Designing a minibinder against an archaeal RNA phosphodiesterase

An arginine sits on a strand near the very start of the target's chain, offering its positive charge beside a patch of aromatic side chains. The target is the RNA 2',3'-cyclic phosphodiesterase of a Candidatus Woesearchaeota archaeon, and the binder is a helical protein of 77 residues. All the structures and binding outcomes here come from computation, and none has been measured.

Target sequence: MIRLFIAIDLPKEIKSYLKVTQDEIIKKIDTRKTKIKWVAPKNIHQTLKFIGYIDETRLDDIKSKLKNIKFNNFKANLEKLSAFPTGNNIKVIFLEFKAPEIFTLKDKIDKELEGYGKEDDLFASHLTLGRLKSSQEKDKLSKILQEIKIEKKQFAINEITLFQSKLTKEGPIYTKIPF

Starting binder: MTEEEALELINKYLKDLNLEGKIKEAKKVYEKYKKRGEEKKLIKKLNKILDFLEEVAYGSNFSEEYKFEEKISELLQ

Folding the sequences together gives this model.
Amino acid sequence: MIRLFIAIDLPKEIKSYLKVTQDEIIKKIDTRKTKIKWVAPKNIHQTLKFIGYIDETRLDDIKSKLKNIKFNNFKANLEKLSAFPTGNNIKVIFLEFKAPEIFTLKDKIDKELEGYGKEDDLFASHLTLGRLKSSQEKDKLSKILQEIKIEKKQFAINEITLFQSKLTKEGPIYTKIPF
Amino acid sequence: MTEEEALELINKYLKDLNLEGKIKEAKKVYEKYKKRGEEKKLIKKLNKILDFLEEVAYGSNFSEEYKFEEKISELLQ
């Protein structure tokens, strides 16, 4: 049995900038009143399809199907910090990026890998930075997220990555599987 | 991974997601299948729960990130 997902991995300089962004949020909040579970920058990615726990004899079929996916390279532009849900019930803190072509790529992956994983009702181009555990100051957190300016940064999307996830007590370990 | 190790990971993820109230329900699912001697069904069920919790805790899927309380309750039945 093996755990698999398909994602866009980020360039190292983008992951470094996401760490800077997390640190800017940390500097502006009172960490005694607002508790956030941060995603480690090395693990921040855009998931395209979560396949999950499957029989490893199916891996060659998945690899073969992934080879059939062709798309033109496109650019992603970092946009702004945001939170979801909107309003006073914040649960997820993320960075939006704009890449309209990613939705076509997502559709191709879902069609090619039909029968693997689940359909995604609310696919969006975003990079999750952290999850809110608790806050006594949700309105202040919302203001901080709106005030932090995101640098205009761009990255290329020219390939998709097949990841294996190994679950540990310390969190998941992600390994790239060539195809 | 043993069924016991899988349950320990489930409990860790439930804590990380502020769902400590679901830990007793996960243990009830574990004990129910153990009492029936259905170990193959148990490990499959626990791994289905783990797939969901990993996707929520470490994935980027919005629909799973804020509807998860309803979906985890269904999985724990």
């Amino acid at each position: 049995m093996i755990r698999l997902f398909i994602a866009i991995d980020l360039p190292k300089e983008i992951k470094s900038y996401l760490k800077v962004t997390q640190d800017e949020i940390i500097k502006k909040i009172d960490t005694r009143k607002t508790k956030i579970k941060w995603v480690a920058p090395k693990n921040i990615h855009q998931t395209l399809k979560f396949i999950g726990y499957i029989d490893e004899t199916r891996l060659d079929d998945i690899k073969s199907k992934l080879k059939n996916i062709k798309f033109n390279n496109f650019k992603a532009n970092l946009e702004k910090l945001s939170a979801f849900p909107t309003g006073n019930n914040i649960k997820v803190i993320f960075l939006e990026f704009k890449a309209p072509e990613i939705f076509t790529l997502k559709d191709k992956i879902d069609k090619e890998l039909e029968g693997y994983g689940k359909e995604d009702d609310l696919f969006a181009s975003h990079l999750t930075l952290g999850r809110l555990k608790s806050s006594q100051e949700k309105d202040k957190l919302s203001k901080i997220l709106q005030e932090i300016k995101i640098e205009k940064k761009q990255f290329a999307i020219n390939e998709i990555t097949l990841f294996q996830s190994k679950l540990t007590k310390e969190g998941p370990i992600y390994t790239k599987i060539p195809f | 991974m043993t069924e016991e190790e899988a349950l320990e990971l489930i409990n860790k993820y439930l804590k990380d997601l502020n769902l400590e109230g679901k830990i007793k329900e996960a243990k009830k699912v574990y004990e129910k299948y153990k009492k029936r001697g259905e170990e193959k069904k148990l490990i499959k069920k626990l791994n289905k729960i783990l797939d969901f919790l990993e996707e929520v805790a470490y994935g980027s899927n919005f629909s799973e990130e804020y509807k998860f309380e309803e979906k985890i309750s269904e999985l724990l039945q």

That arginine is the target's R3. In the starting design, the binder's third helix runs past it and the target's F50, Y53 and L167. The first helix meets the target from L167 to K169, while a loop and the fourth helix reach target residues D120, H126 and R131. Each trial makes one or more swaps in the binder and is compared with the reference, the best design so far.

Q: What does E54K+A57K, on the third helix, do to the starting design?

A: It makes the binder far less likely to bind, by the model. In the reference, E54 forms a salt bridge with target R3, hydrogen-bonds to S165 and rests against F50 and L167. The backbone of A57 hydrogen-bonds to target R131. The variant has no reliable pose. Placing lysines beside arginines plausibly causes repulsion, though the effects of the two swaps cannot be separated.

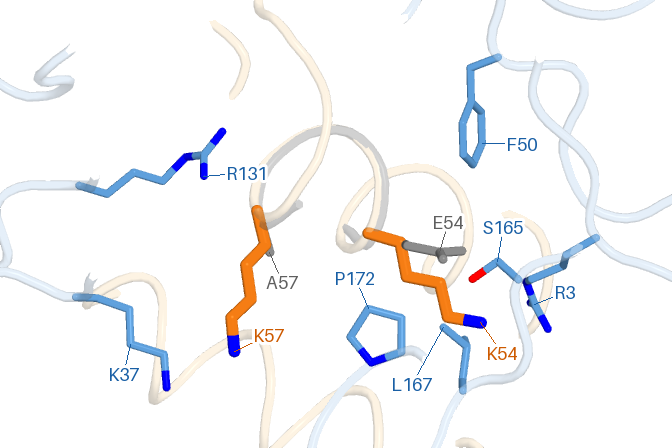
E54K+A57K laid onto the earlier design's pose near target R3, F50 and R131, with old side chains in gray, new ones in orange and target residues in blue. These views use one predicted model apiece and draw its polar contacts as dashes; the text follows the consensus of the predictions, so the two can differ.

Q: How does D16E fare on the first helix?

A: The model finds it less likely to bind. D16 only grazes the target's K37 and K133, and glutamate keeps the same charge on a longer side chain. Even so, the variant cannot be placed with confidence. Such light contacts do not explain the drop.

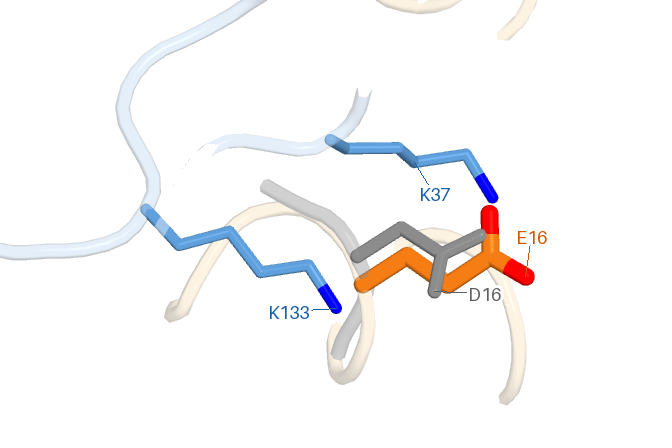
D16E beside target K37 and K133.

Q: What about N47I+N61Q, on the third helix and the loop after it?

A: Binding becomes much less likely in the model. N47 hydrogen-bonds to target R3 and leans on Y53, while N61 hydrogen-bonds to target D120. Isoleucine has no polar side-chain group, and glutamine holds its amide farther out. Either could disturb those bonds, but the variant has no dependable pose to examine.

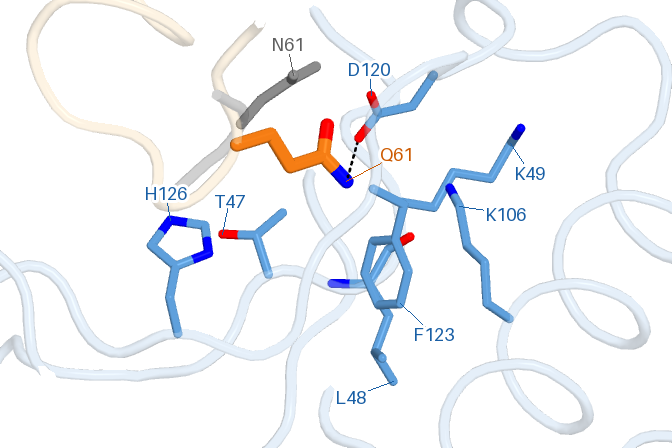
N61Q with target residues including T47, D120 and H126.

Q: What comes of L50N, on the third helix?

A: This design is less likely to bind, by the model, and its position on the target is uncertain. L50 lies against target L167, a nonpolar contact between leucines. Asparagine is polar and less at home in a helix, so it probably fills this role poorly.

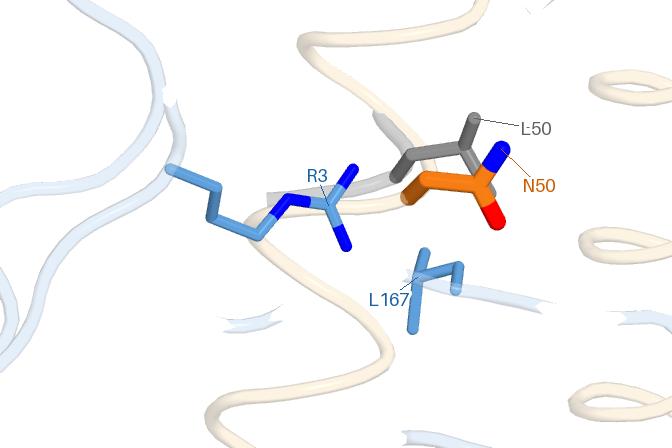
L50N near target R3 and L167.

Q: And L50Q+A57Y, both on that helix?

A: The modelled chance of binding falls steeply, with no trustworthy pose. Glutamine again puts a polar group where leucine met target L167. Tyrosine adds a large ring at a position whose backbone bonded to target R131. The result agrees with L50N, but the tyrosine may contribute too.

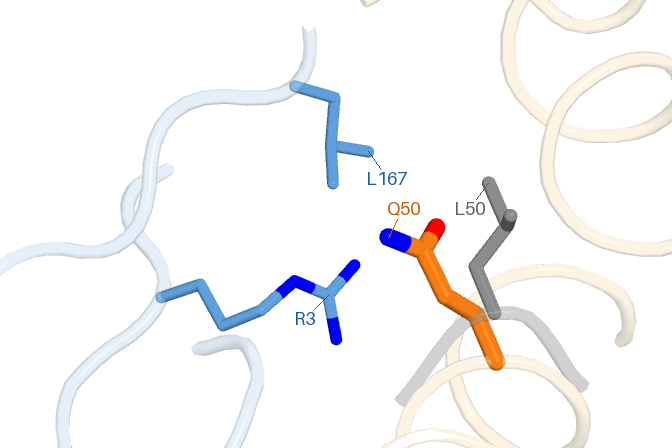
L50Q near target R3 and L167.

Q: How does N47L do by itself?

A: It is less likely to bind than the reference, by the model, and finds no clear pose. Leucine is close to asparagine in size and might still lean on target Y53, but its side chain cannot hydrogen-bond to R3. With no other swap present, this suggests that the polar amide matters.

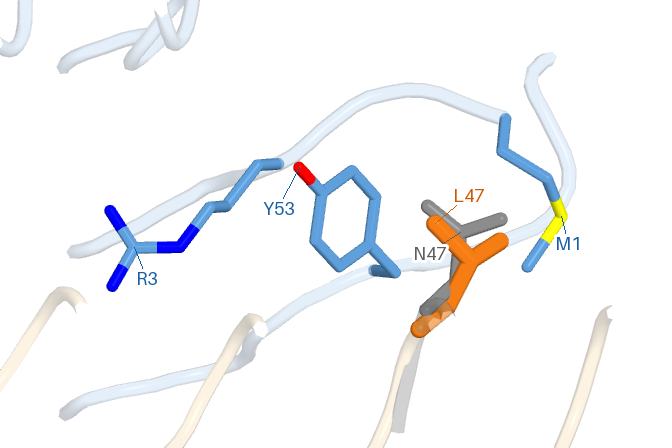
N47L beside target M1, R3 and Y53.

Q: What happens with D51H, one turn along the helix?

A: The model rates it far less likely to bind. D51 forms a salt bridge with target R3, hydrogen-bonds to the backbone of Y53 and nestles against F50, G52 and Y53. Histidine is bulkier and lacks the negative charge, so it probably suits neither the space nor the arginine. No convincing pose emerges.

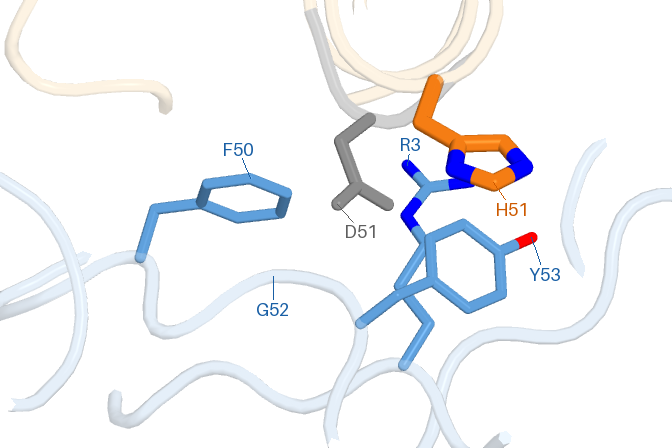
D51H among target R3, F50, G52 and Y53.

Q: What is the effect of Y13L+L50F, on the first and third helices?

A: Together they leave the binder much less likely to bind, by the model. Y13 and L50 both press on target L167, and the swaps shrink one while enlarging the other. The variant has no settled pose. Shape may matter here as well as nonpolar character, although neither swap is isolated.

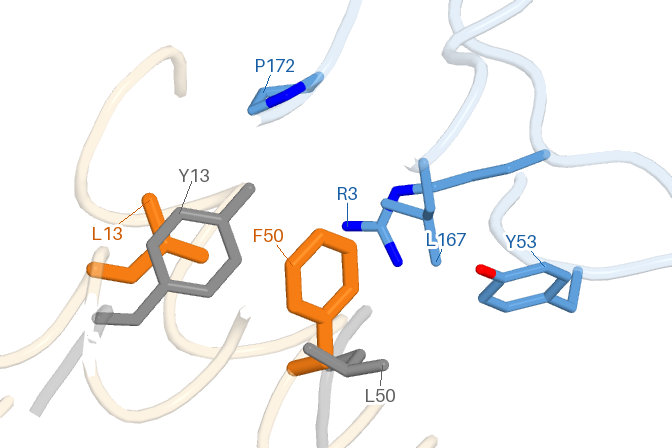
L50F and Y13L with target R3, Y53, L167 and P172.

Q: Where does I23E+E54H, on the second and third helices, lead?

A: To a design that is more likely to bind, by the model, and that becomes the reference. Position 23 has no lasting contact with the target before or after. H54 gives up the salt bridge with target R3, keeps the hydrogen bond to S165 and the contacts with F50 and L167, and adds P172. A ring that can also hydrogen-bond seems well suited to this largely nonpolar pocket.

Elsewhere, binder L17 now touches target R131, and binder S60 rests on H126 and bonds to T128. The backbone bonds from binder N47 to R3, and from A57 and G59 to R131, disappear. H54 is the more obvious source of the gain, but I23E could be helping through the binder's own fold.

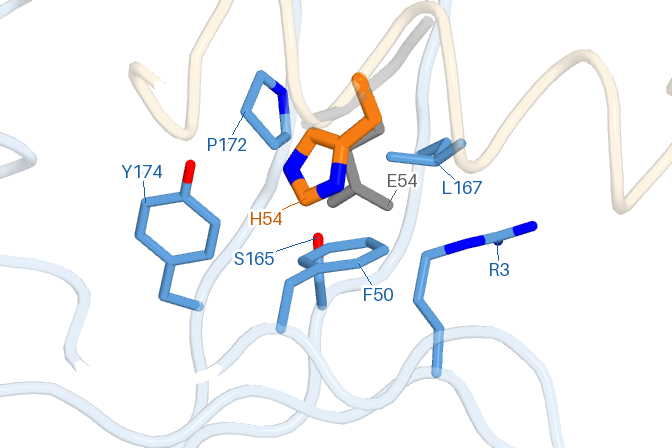
E54H among target R3, F50, S165, L167, P172 and Y174.

Q: With those swaps carried forward, what does Y58W do on the third helix?

A: It sharply lowers the modelled likelihood of binding. Y58 sits on target P172, and tryptophan keeps that contact while reaching G171. Binder A57 also regains its backbone bond to R131. However, binder L17 leaves R131, S60 loses its bond to T128, and E65 leaves F84. The larger ring may gain local contact at the expense of the wider fit.

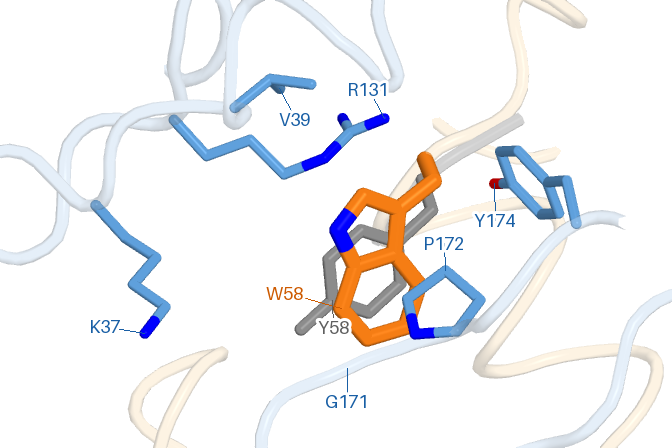
Y58W near target G171, P172 and Y174.

Q: How does K67G, on the fourth helix, turn out?

A: The variant is far less likely to bind, by the model, and has no secure pose. K67 makes no persistent contact with the target, so contacts offer no explanation. Glycine tends to destabilize helices, and it may loosen the one that presents binder F62, S63 and E65.

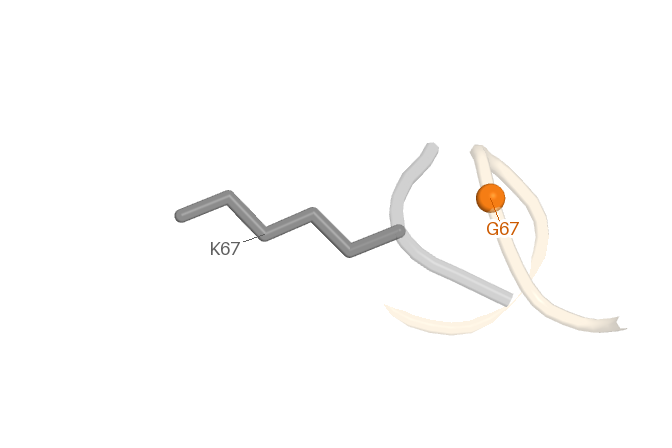
K67G, with no target residue close enough to be drawn.

Q: What does Y13I bring to the first helix?

A: A large drop in the modelled chance of binding. In the reference, Y13 lies against target L167 and hydrogen-bonds to the backbone of T168. Isoleucine cannot make that bond and only brushes L167. The binder shifts, with L9 and K12 leaving target K169 and L17 leaving R131, while N61 comes to rest on D120. Tyrosine's reach and hydroxyl seem to anchor this helix.

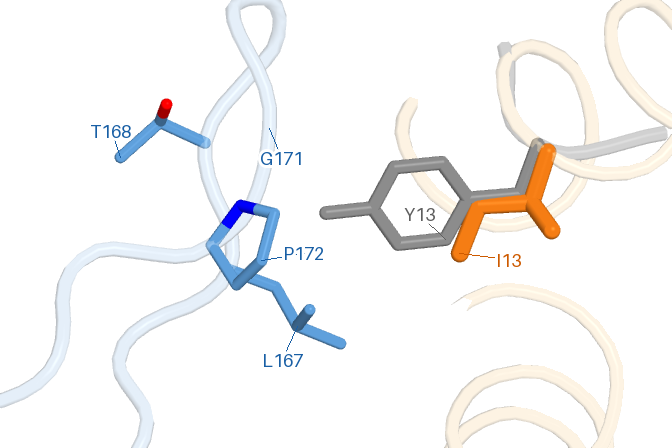
Y13I near target L167, T168, G171 and P172.

Q: What follows from S63E, at the start of the fourth helix?

A: By the model, binding is much less likely. S63 hydrogen-bonds to target D120 and to the backbone of D121 and L122. Glutamate brings a longer, negative side chain to this acidic loop, so crowding and repulsion are both plausible. The variant has no reliable placement.

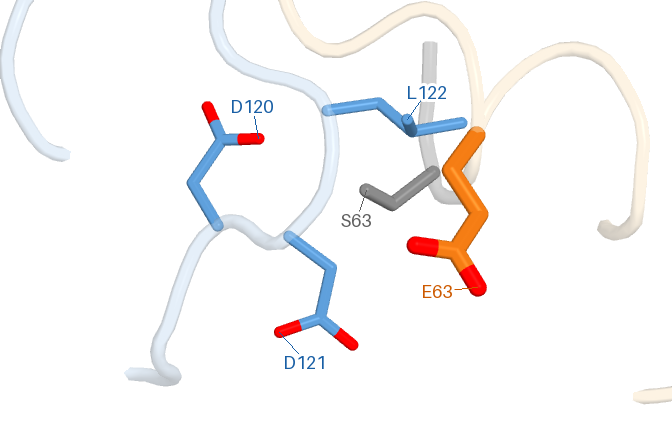
S63E beside target D120, D121 and L122.

Q: How does A57L fare on the third helix?

A: It is more likely to bind, by the model, and takes over as the reference. A57 only skims target R131, and L57 lightly touches both R131 and K37. Next door, binder V56 trades its backbone bond to R131 for packing against it. Leucine may shelter the nonpolar stems of these basic side chains, but such small contact changes do not fully explain the gain.

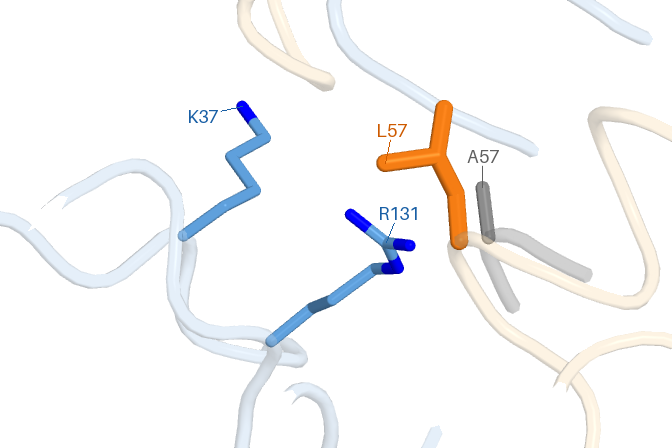
A57L near target K37 and R131.

Q: What does D16E do in this reference?

A: The binder becomes far less likely to bind, by the model. Here D16 forms a salt bridge with target K37, which E16 hardly touches. Binder L9 loses its contacts with T168 and K169, and Y13 stops packing on L167. Binder V56 recovers its backbone bond to R131, and S63 rests against D120. Since glutamate fares worse in both backgrounds, its extra length may unsettle the first helix.

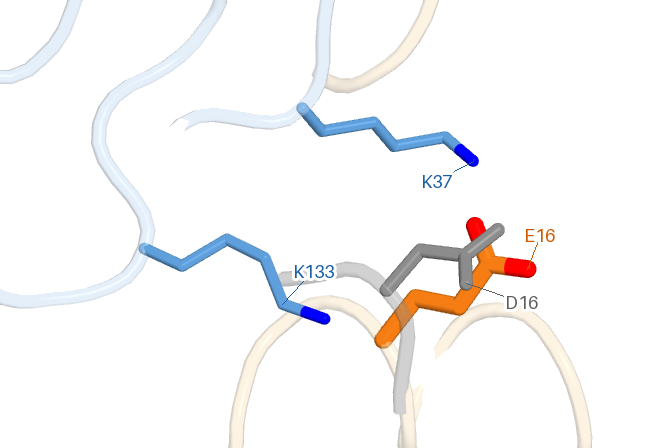
D16E with target K37 and K133.

The best design overall carries I23E+E54H+A57L. By the model, it is far more likely to bind than the starting design, and its interface is predicted with confidence.

Final binder: MTEEEALELINKYLKDLNLEGKEKEAKKVYEKYKKRGEEKKLIKKLNKILDFLHEVLYGSNFSEEYKFEEKISELLQ

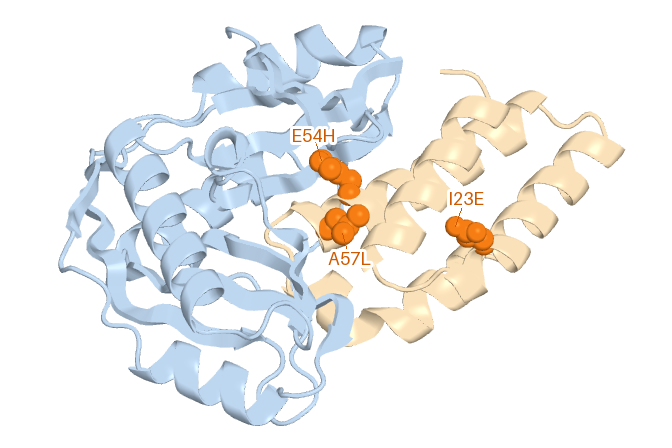
The final complex, with the target in pale blue, the binder in pale orange and the side chains that differ from the start as orange spheres.

What the predictions favor for this target begins on the binder's third helix. Target R3 is best served by an amide at binder position 47 and a compact acid at 51. Around target L167, the favored side chains are leucine at 50 and tyrosine at 13, which also bonds to the backbone of T168. Histidine at 54, tested only alongside I23E, fits among target F5, F50, L167 and P172 while hydrogen-bonding to S165 and Y174.

Farther out, the predictions favor aspartate at 16 facing target K37, leucine at 57 near R131, tyrosine at 58 on P172, and a small hydroxyl at 63 for the D120 loop. Binder F62, against target F84, F94 and H126, and binder E65, paired with R131, also carry the modelled interface, though neither is varied here.

The predictions argue against a polar residue at 50, a nonpolar one at 47, histidine at 51, isoleucine at 13, tryptophan at 58, glutamate at 16 or 63, and lysines together at 54 and 57. They also disfavor glycine at 67, even though that position makes no steady contact with the target.